A nanobody against the strands of a bacterial thioesterase domain

An isoleucine on a strand of the target, a thioesterase domain-containing protein from Bacillales, lies ringed by side chains from two loops of the starting nanobody. Structures and outcomes alike are computed rather than measured, with each edit's effect inferred from a predicted interface.

Target sequence: MEPKNAVSPQFQHLMERARNTFWEYLGCEIVEAAADKVVVRLVAQQHHLNLIGIVHGGVTSSMLDNAMGVVLMLARPDDKIVTTNLNVQFVAPMQPGELYVTAEIVHQSRKMLTAIGRVTDAEGRLGTFGTGTFRVI

Starting nanobody: QVQLQESGGGLVQAGGSLRLSCAASGSISSANLMGWYRQAPGKEREFVAAITYRGITIYADSVKGRFTISRDNAKNTVYLQMNSLKPEDTAVYYCAVIDLESGNYRYWGQGTQVTVSS

Modelled complex:
């Protein structure tokens, strides 16, 4: 599935900034982007698994932080935004394969932004969700 | 400080419906997440559903399609409409709220018993 906003200057700039970063190393790909929502795909492979063979909690946590950061950066293209708090709920184990994180903006003020995200498998089953607080610096 | 008051639990036959309510009082910002967790005897507390101030919803797979979470922002009240109830839905249901502007601290209600008989 290809991004819907491929011609947007902000989207193209973000994709260029993602090269050679943790975003790319982890294997993240934006598959949907809208004004206050993004969907990011990651194909979980062997190197994403923990010692018992399920998707590492750090991977799904990283997907959450990545997707929340992107949705906020698209909403605030002239601001530098950093994570100040990430709360993660691991509600079911996740198996290797296609994972999707959906991140949505909860609230914006001048210096403080909040978002929510959820990580599902290809069948839409919830494994992880989280909330995040971000600050403009 | 936030205080949560739950209501609406009870005994119902399988296939029936119940509606839970939870009113939040105290100092809570509009940047909040309200939701429901449940705990059956001998099991760990598990996530059921959550809703943001803007109406973004999240559901556990086990209740998706049967339960509907909603909220009334003027009353700071969250609701859980539970349809097509099964014996495995029997649990104490806990209301929870997270104020995202107050460091993501989670406040818990006292719980309300839901019992689904066959």
């Amino acid at each position: 599935m290809e991004p819907k906003n491929a011609v947007s200057p902000q989207f193209q700039h973000l994709m260029e900034r993602a090269r050679n970063t943790f975003w790319e190393y982890l294997g993240c790909e934006i598959v949907e982007a809208a004004a206050d929502k993004v969907v990011v795909r990651l194909v979980a492979q062997q190197h994403h698994l923990n010692l018992i063979g399920i998707v590492h909690g750090g991977v799904t946590s990283s997907m959450l932080d990545n997707a929340m950061g992107v949705v906020l950066m698209l909403a605030r293209p002239d601001d530098k935004i950093v994570t100040t708090n990430l709360n993660v709920q691991f509600v079911a184990p996740m198996q290797p394969g296609e994972l999707y994180v959906t991140a949505e903006i909860v609230h914006q003020s001048r210096k403080m932004l909040t978002a929510i995200g959820r990580v599902t498998d290809a069948e839409g089953r919830l494994g992880t969700f989280g909330t995040g607080t971000f600050r403009v610096i | 400080q936030v205080q949560l008051q739950e209501s609406g639990g009870g005994l119902v036959q399988a296939g029936g419906s119940l509606r839970l309510s939870c009113a939040a009082s105290g100092s809570i910002s509009s940047a909040n997440l309200m939701g429901w967790y449940r705990q059956a005897p001998g099991k760990e507390r598990e996530f059921v559903a959550a809703i943001t101030y803007r109406g973004i919803t999240i559901y556990a797979d086990s209740v998706k399609g049967r339960f509907t979470i909603s909220r009334d922002n003027a009353k700071n009240t969250v609701y859980l409409q539970m349809n097509s109830l099964k014996p495995e839905d029997t649990a104490v249901y806990y209301c929870a709220v997270i104020d995202l502007e107050s460091g993501n601290y989670r406040y818990w209600g006292q719980g309300t018993q839901v019992t689904v008989s066959s």

That isoleucine is I116. With the target's V106, L126 and F129 it forms a nonpolar patch, beside a polar stretch made of N85, N87, Q89, T131 and T133. Numbering runs sequentially along each chain and follows no antibody scheme. Every edit is in the binder, and each mutant is made from and compared with the reference, the best design up to that point.

1. Y59Q changes a CDR2 tyrosine that only grazes the target's L126. With Y59Q, the predicted association with the target seems to deteriorate, and the starting design remains the reference. The mutant has no reliable placement on the target. So light a contact hardly explains this, though the ring may help support the binder's own fold.

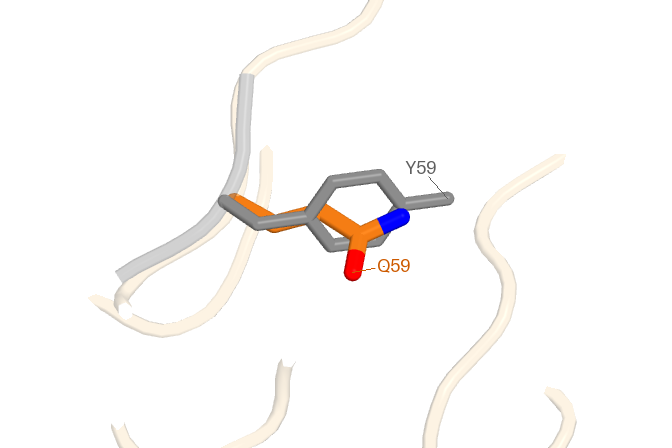
Y59Q, with no target residue near enough to draw; in the close-ups the old side chain is gray, the new one orange and target residues blue. Each close-up shows one of several predicted models, with close polar atoms joined by dashes; only those that persist from model to model count as bonds in the text.

2. L33F replaces a CDR1 leucine that rests against the target's I116. As a variant of the reference, L33F is predicted to be a much weaker binder and is dropped. Its docking is uncertain. Phenylalanine keeps the nonpolar character, so the likely difficulty is fitting a larger, rigid ring into the leucine's space.

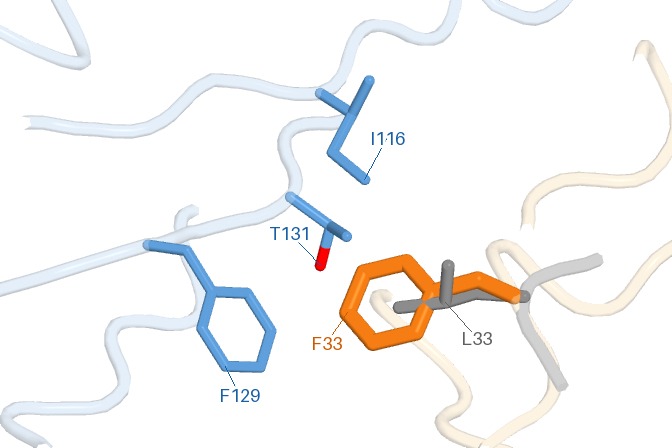
L33F laid onto the earlier design's pose, with target I116, F129 and T131.

3. T57Y, L100M and R106L come together. In CDR2, T57 brushes the target's R118. In CDR3, L100 lies against target V106, T114 and T131 and makes a backbone hydrogen bond to T133, while R106 hydrogen-bonds to N87 and Q89. This variant looks like a better binder in the prediction and becomes the reference. Y57 has no consistent partner, M100 covers the same residues as leucine without the backbone bond, and L106 just reaches Q89. The binder's N104 gains a hydrogen bond to the backbone of T131. The arginine's bonds appear dispensable, but this mutant alone cannot apportion the gain.

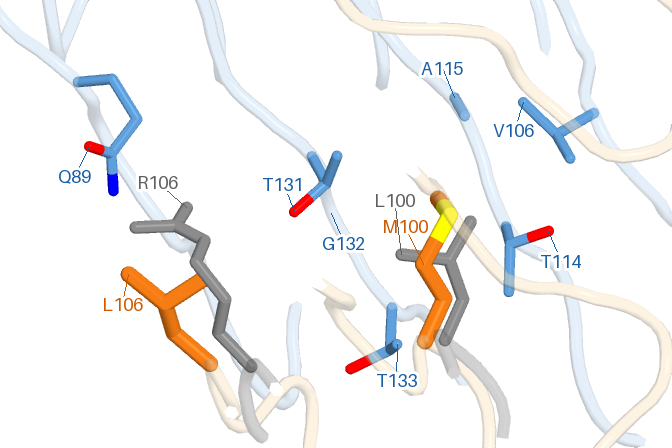
L100M and R106L, with target Q89, V106, T114, T131 and T133.

4. L33R, I58L and N104F touch all three binding loops. L33 now contacts target I116 and T131, I58 lies on I116, L126 and F129, and N104 hydrogen-bonds with N85, N87 and T131. With these edits, the modelled association seems to deteriorate sharply, and the reference stands. No dependable complex emerges. A charge beside I116, a reshaped side chain on the nonpolar patch and the loss of a hydrogen-bonding amide could each contribute.

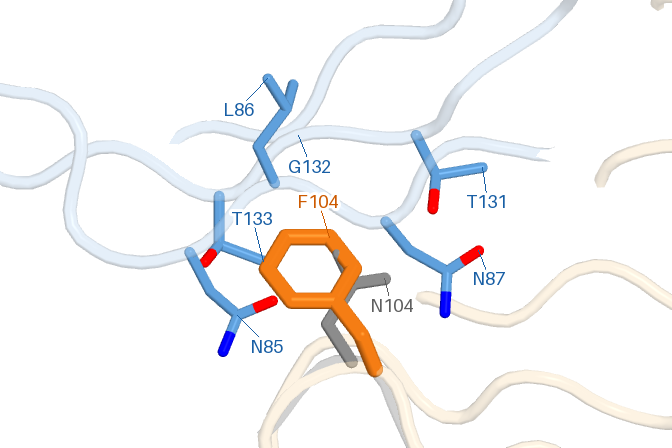
N104F laid onto the earlier design's pose, with target N85, N87, T131 and T133.

5. M100N alters the methionine lying over target V106, T114 and T131. The mutant is expected to be a far weaker binder than the reference and is set aside. The prediction cannot place it with confidence. A short polar amide probably covers the methyl groups of valine and threonine poorly.

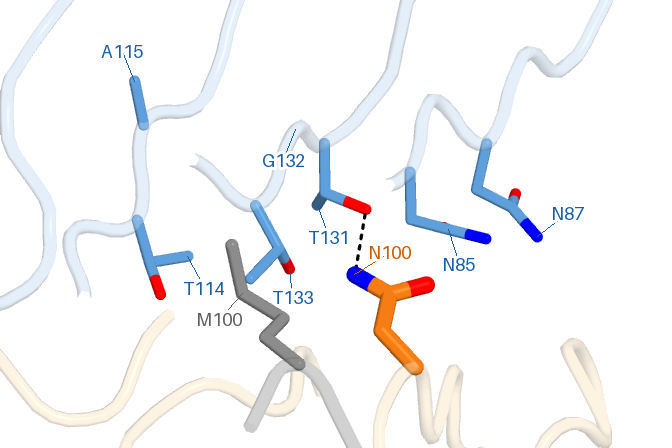
M100N, with target residues including T114, A115, T131 and T133.

6. M100L returns the original leucine to that same spot on V106, T114 and T131. The M100L variant looks like a much worse binder in the model, so methionine stays. Leucine still meets the same target residues, and the contacts do not explain the gap. Methionine's unbranched, flexible chain may fit more easily. The reversal suggests that L100M contributes to the gain in mutant 3, at least alongside Y57 and L106.

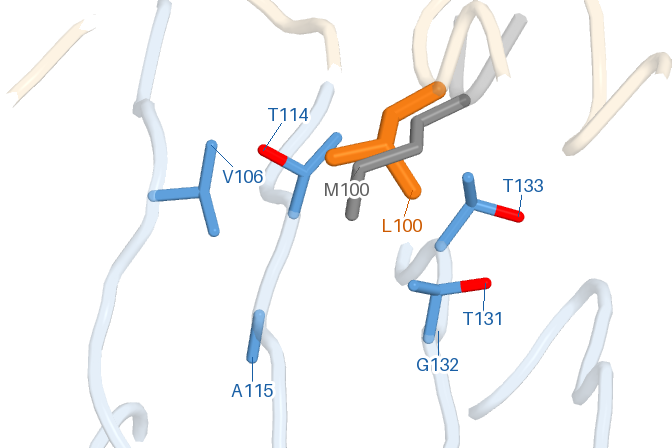
M100L, with target V106, T114, T131 and T133.

7. T52Y, R54E and I56L remodel CDR2. T52 sits against target V106 and I116, and I56 against E104 and I116. R54 forms a salt bridge with D36, hydrogen-bonds to the backbone of I105 and leans on V106. With these edits, the computed association seems to deteriorate greatly, and none is kept. The binding geometry becomes uncertain. Tyrosine may crowd the site, glutamate may be repelled by D36 and leucine may fit differently, but their effects cannot be separated here.

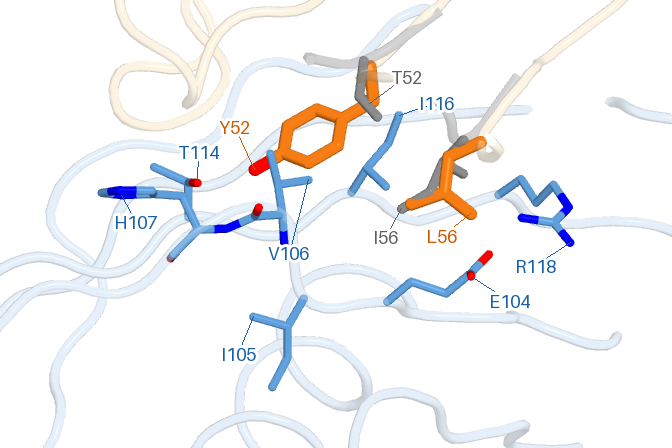
I56L and T52Y laid onto the earlier design's pose, with target E104, V106, I116 and R118.

8. I58M changes the isoleucine that spans target I116, L126 and F129. As a variant of the reference, I58M is a much weaker binder by prediction and is discarded. It finds no settled position. Both side chains are nonpolar, which suggests that isoleucine's compact, branched shape matters on this part of the patch.

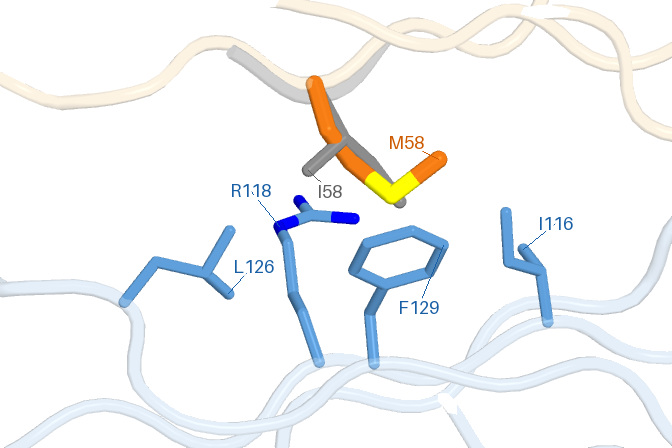
I58M, with target I116, R118, L126 and F129.

9. I56L now appears alone, at the residue that touches target E104 and I116. The I56L variant looks like a far worse binder in the calculation, and I56 is retained. Again the complex is poorly defined. The two residues are isomers, so the position of the branch is the likely issue, whether for packing or for local backbone shape. This edit could by itself account for the loss in mutant 7.

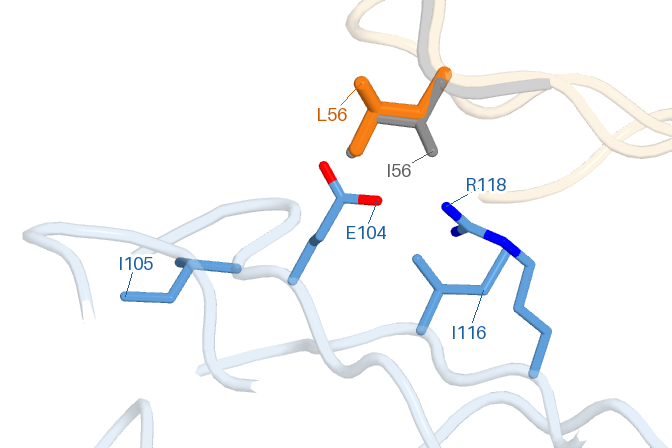
I56L laid onto the earlier design's pose, with target E104, I105, I116 and R118.

10. M100F puts an aromatic ring where methionine meets target V106, T114 and T131. With M100F, the predicted association seems to deteriorate severely, and the reference is unchanged. No trustworthy docking results. Taken with asparagine and leucine, this suggests a niche that suits a slender, pliable, nonpolar chain.

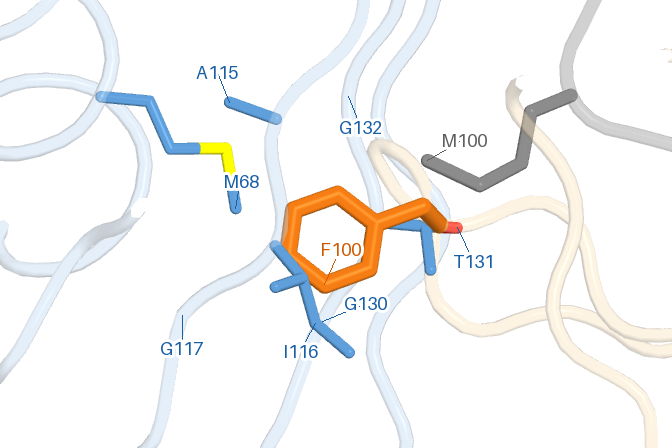
M100F laid onto the earlier design's pose, with target A115, I116, T131 and G132 among the residues drawn.

11. N104Y replaces the asparagine that hydrogen-bonds to target N85 and T131 and, through its own backbone, to N87. The mutant is modelled as a much weaker binder than the reference and is not carried forward. Its position on the target is unresolved. A tyrosine hydroxyl lies too far out to stand in for the amide, and the ring probably crowds these strands.

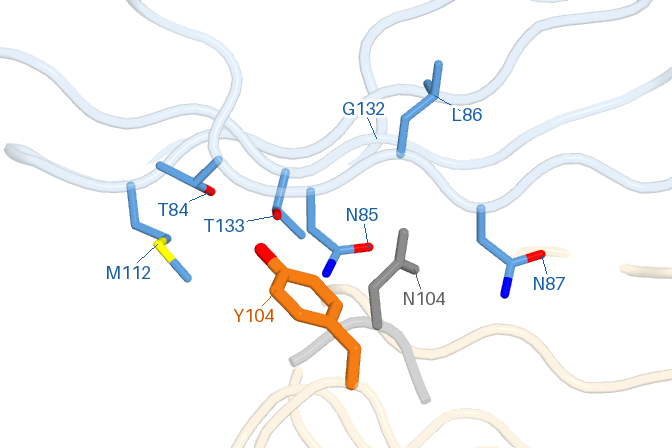
N104Y laid onto the earlier design's pose, with target N85, N87, M112 and T133.

12. L106Q edits the CDR3 leucine that only skims the target's Q89. The L106Q variant looks like a much better binder in the prediction and becomes the reference. Q106 lightly touches both N87 and Q89, while the binder's N104 trades its bond to the backbone of T131 for one to T133. Such faint contacts do not fully explain so large a gain. A neutral amide may suit these polar neighbors better than leucine or the original charged arginine, though arginine is not compared directly.

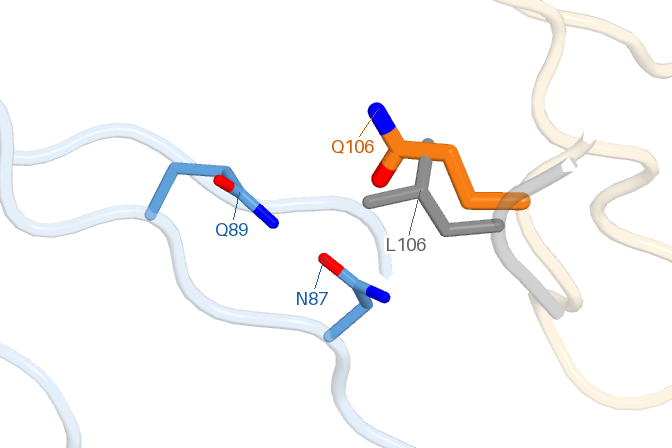
L106Q, with target N87 and Q89.

13. A31E, L33M and I56S are combined. A31 in CDR1 rests on the target's H107, L33 on I116 and T131, and I56 on E104 and I116. With these edits, the modelled association seems to deteriorate steeply, and all are dropped. The mutant cannot be placed reliably. Serine would leave I116 less covered, in keeping with the sensitivity of position 56, but the other edits may share responsibility.

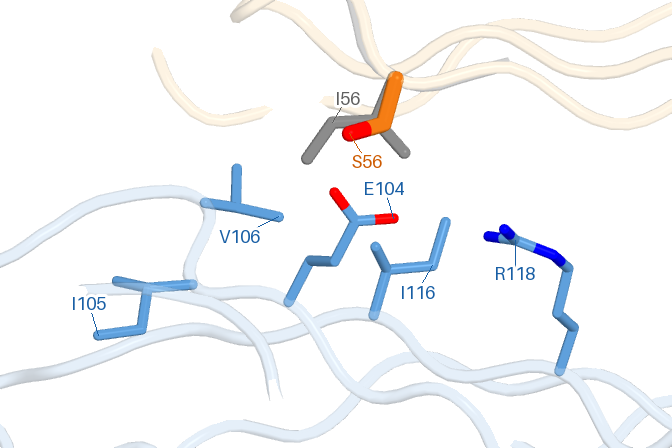
I56S laid onto the earlier design's pose, with target E104, V106, I116 and R118.

14. S30Y, R54E and G103D alter each binding loop. S30 grazes the target's H107, R54 engages D36, I105 and V106, and the backbone of G103 hydrogen-bonds to N85. This mutant is predicted to be a far weaker binder, and the reference holds. None of the new residues keeps a stable contact. The binder's T52 also loses V106 and I116, and L33 loses T131. Charge repulsion at position 54 or lost backbone freedom at 103 could be responsible, but neither is isolated.

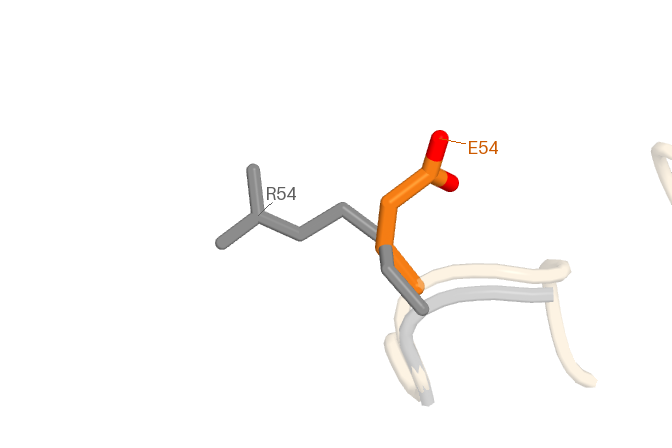
R54E with the old binder laid onto the new pose, and no target residue near enough to draw.

15. R54N exchanges the arginine that pairs with target D36, bonds to the backbone of I105 and lies against V106. The R54N variant looks like a better binder in the model and becomes the reference. The salt bridge is gone, but N54 hydrogen-bonds to the backbone of both I105 and V106 and still rests on V106. A short amide that matches the strand's backbone seems to be worth more here than a flexible, charged arm.

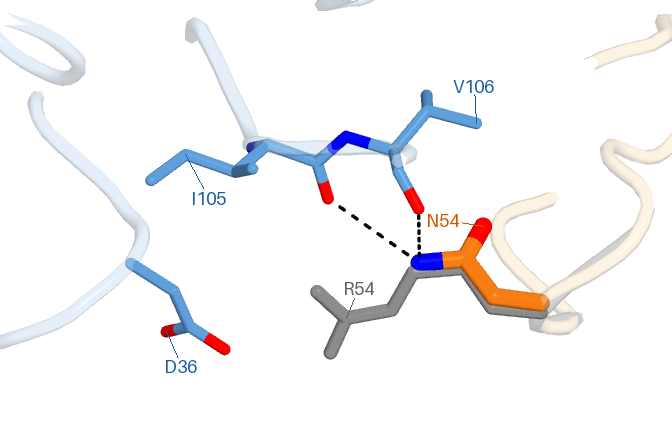
R54N, with target D36, I105 and V106.

16. N104D swaps amide for carboxylate at the residue bonded to target N85, N87, T131 and T133. With N104D, the computed association seems to deteriorate, and asparagine is kept. D104 merely rests against N85, without those hydrogen bonds. The binder's L33 also loses T131, and M100 loses its contact with A115. Aspartate has the same size but no side-chain donor, and its charge is costly to bury, which probably unsettles the network.

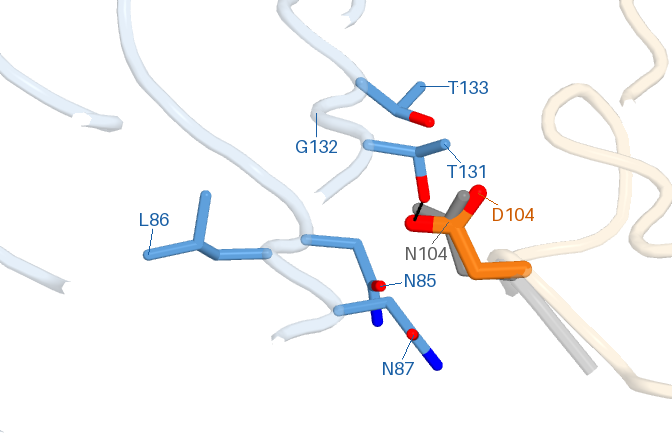
N104D, with target N85, N87, T131 and T133.

The best design overall is mutant 15, which differs from the start by R54N, T57Y, L100M and R106Q. It is predicted to bind far better than the starting nanobody, and its modelled interface is confident.

Final sequence: QVQLQESGGGLVQAGGSLRLSCAASGSISSANLMGWYRQAPGKEREFVAAITYNGIYIYADSVKGRFTISRDNAKNTVYLQMNSLKPEDTAVYYCAVIDMESGNYQYWGQGTQVTVSS

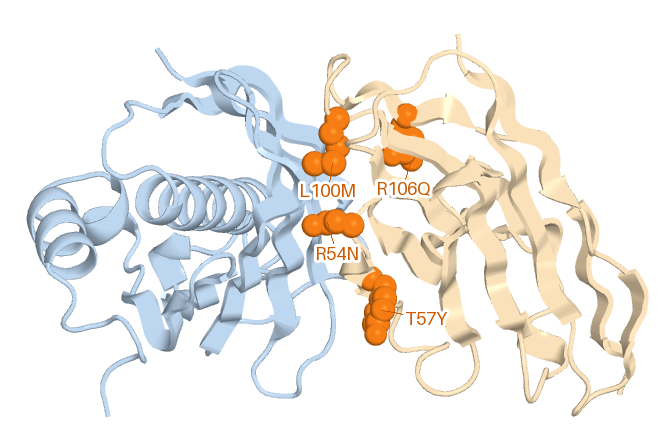
The whole final complex, with the target pale blue, the binder pale orange and side chains that differ from the start as orange spheres.

On this target, the predictions favor closely fitted aliphatic side chains around I116: leucine at binder position 33 and isoleucine at 56 and 58, with T52 alongside. At 100 they favor methionine, lying across target V106, T114 and T131. The polar parts of the site appear to want neutral amides, with the binder's N54 at the backbone of I105 and V106, N104 among N85, N87, T131 and T133, and Q106 near N87 and Q89. In the framework, F47 covers target V91, L126 and F129, Y37 bonds to Q89 and D61 meets R125, though none of these is varied. Y59 is best kept, while the contribution of Y57 is unknown.

The predictions disfavor aromatic rings at 33, 100 and 104, a short polar residue at 100 and a carboxylate at 104. They also disfavor the seemingly conservative edits I56L, I58M and M100L, so side-chain shape appears to matter here as much as nonpolar character.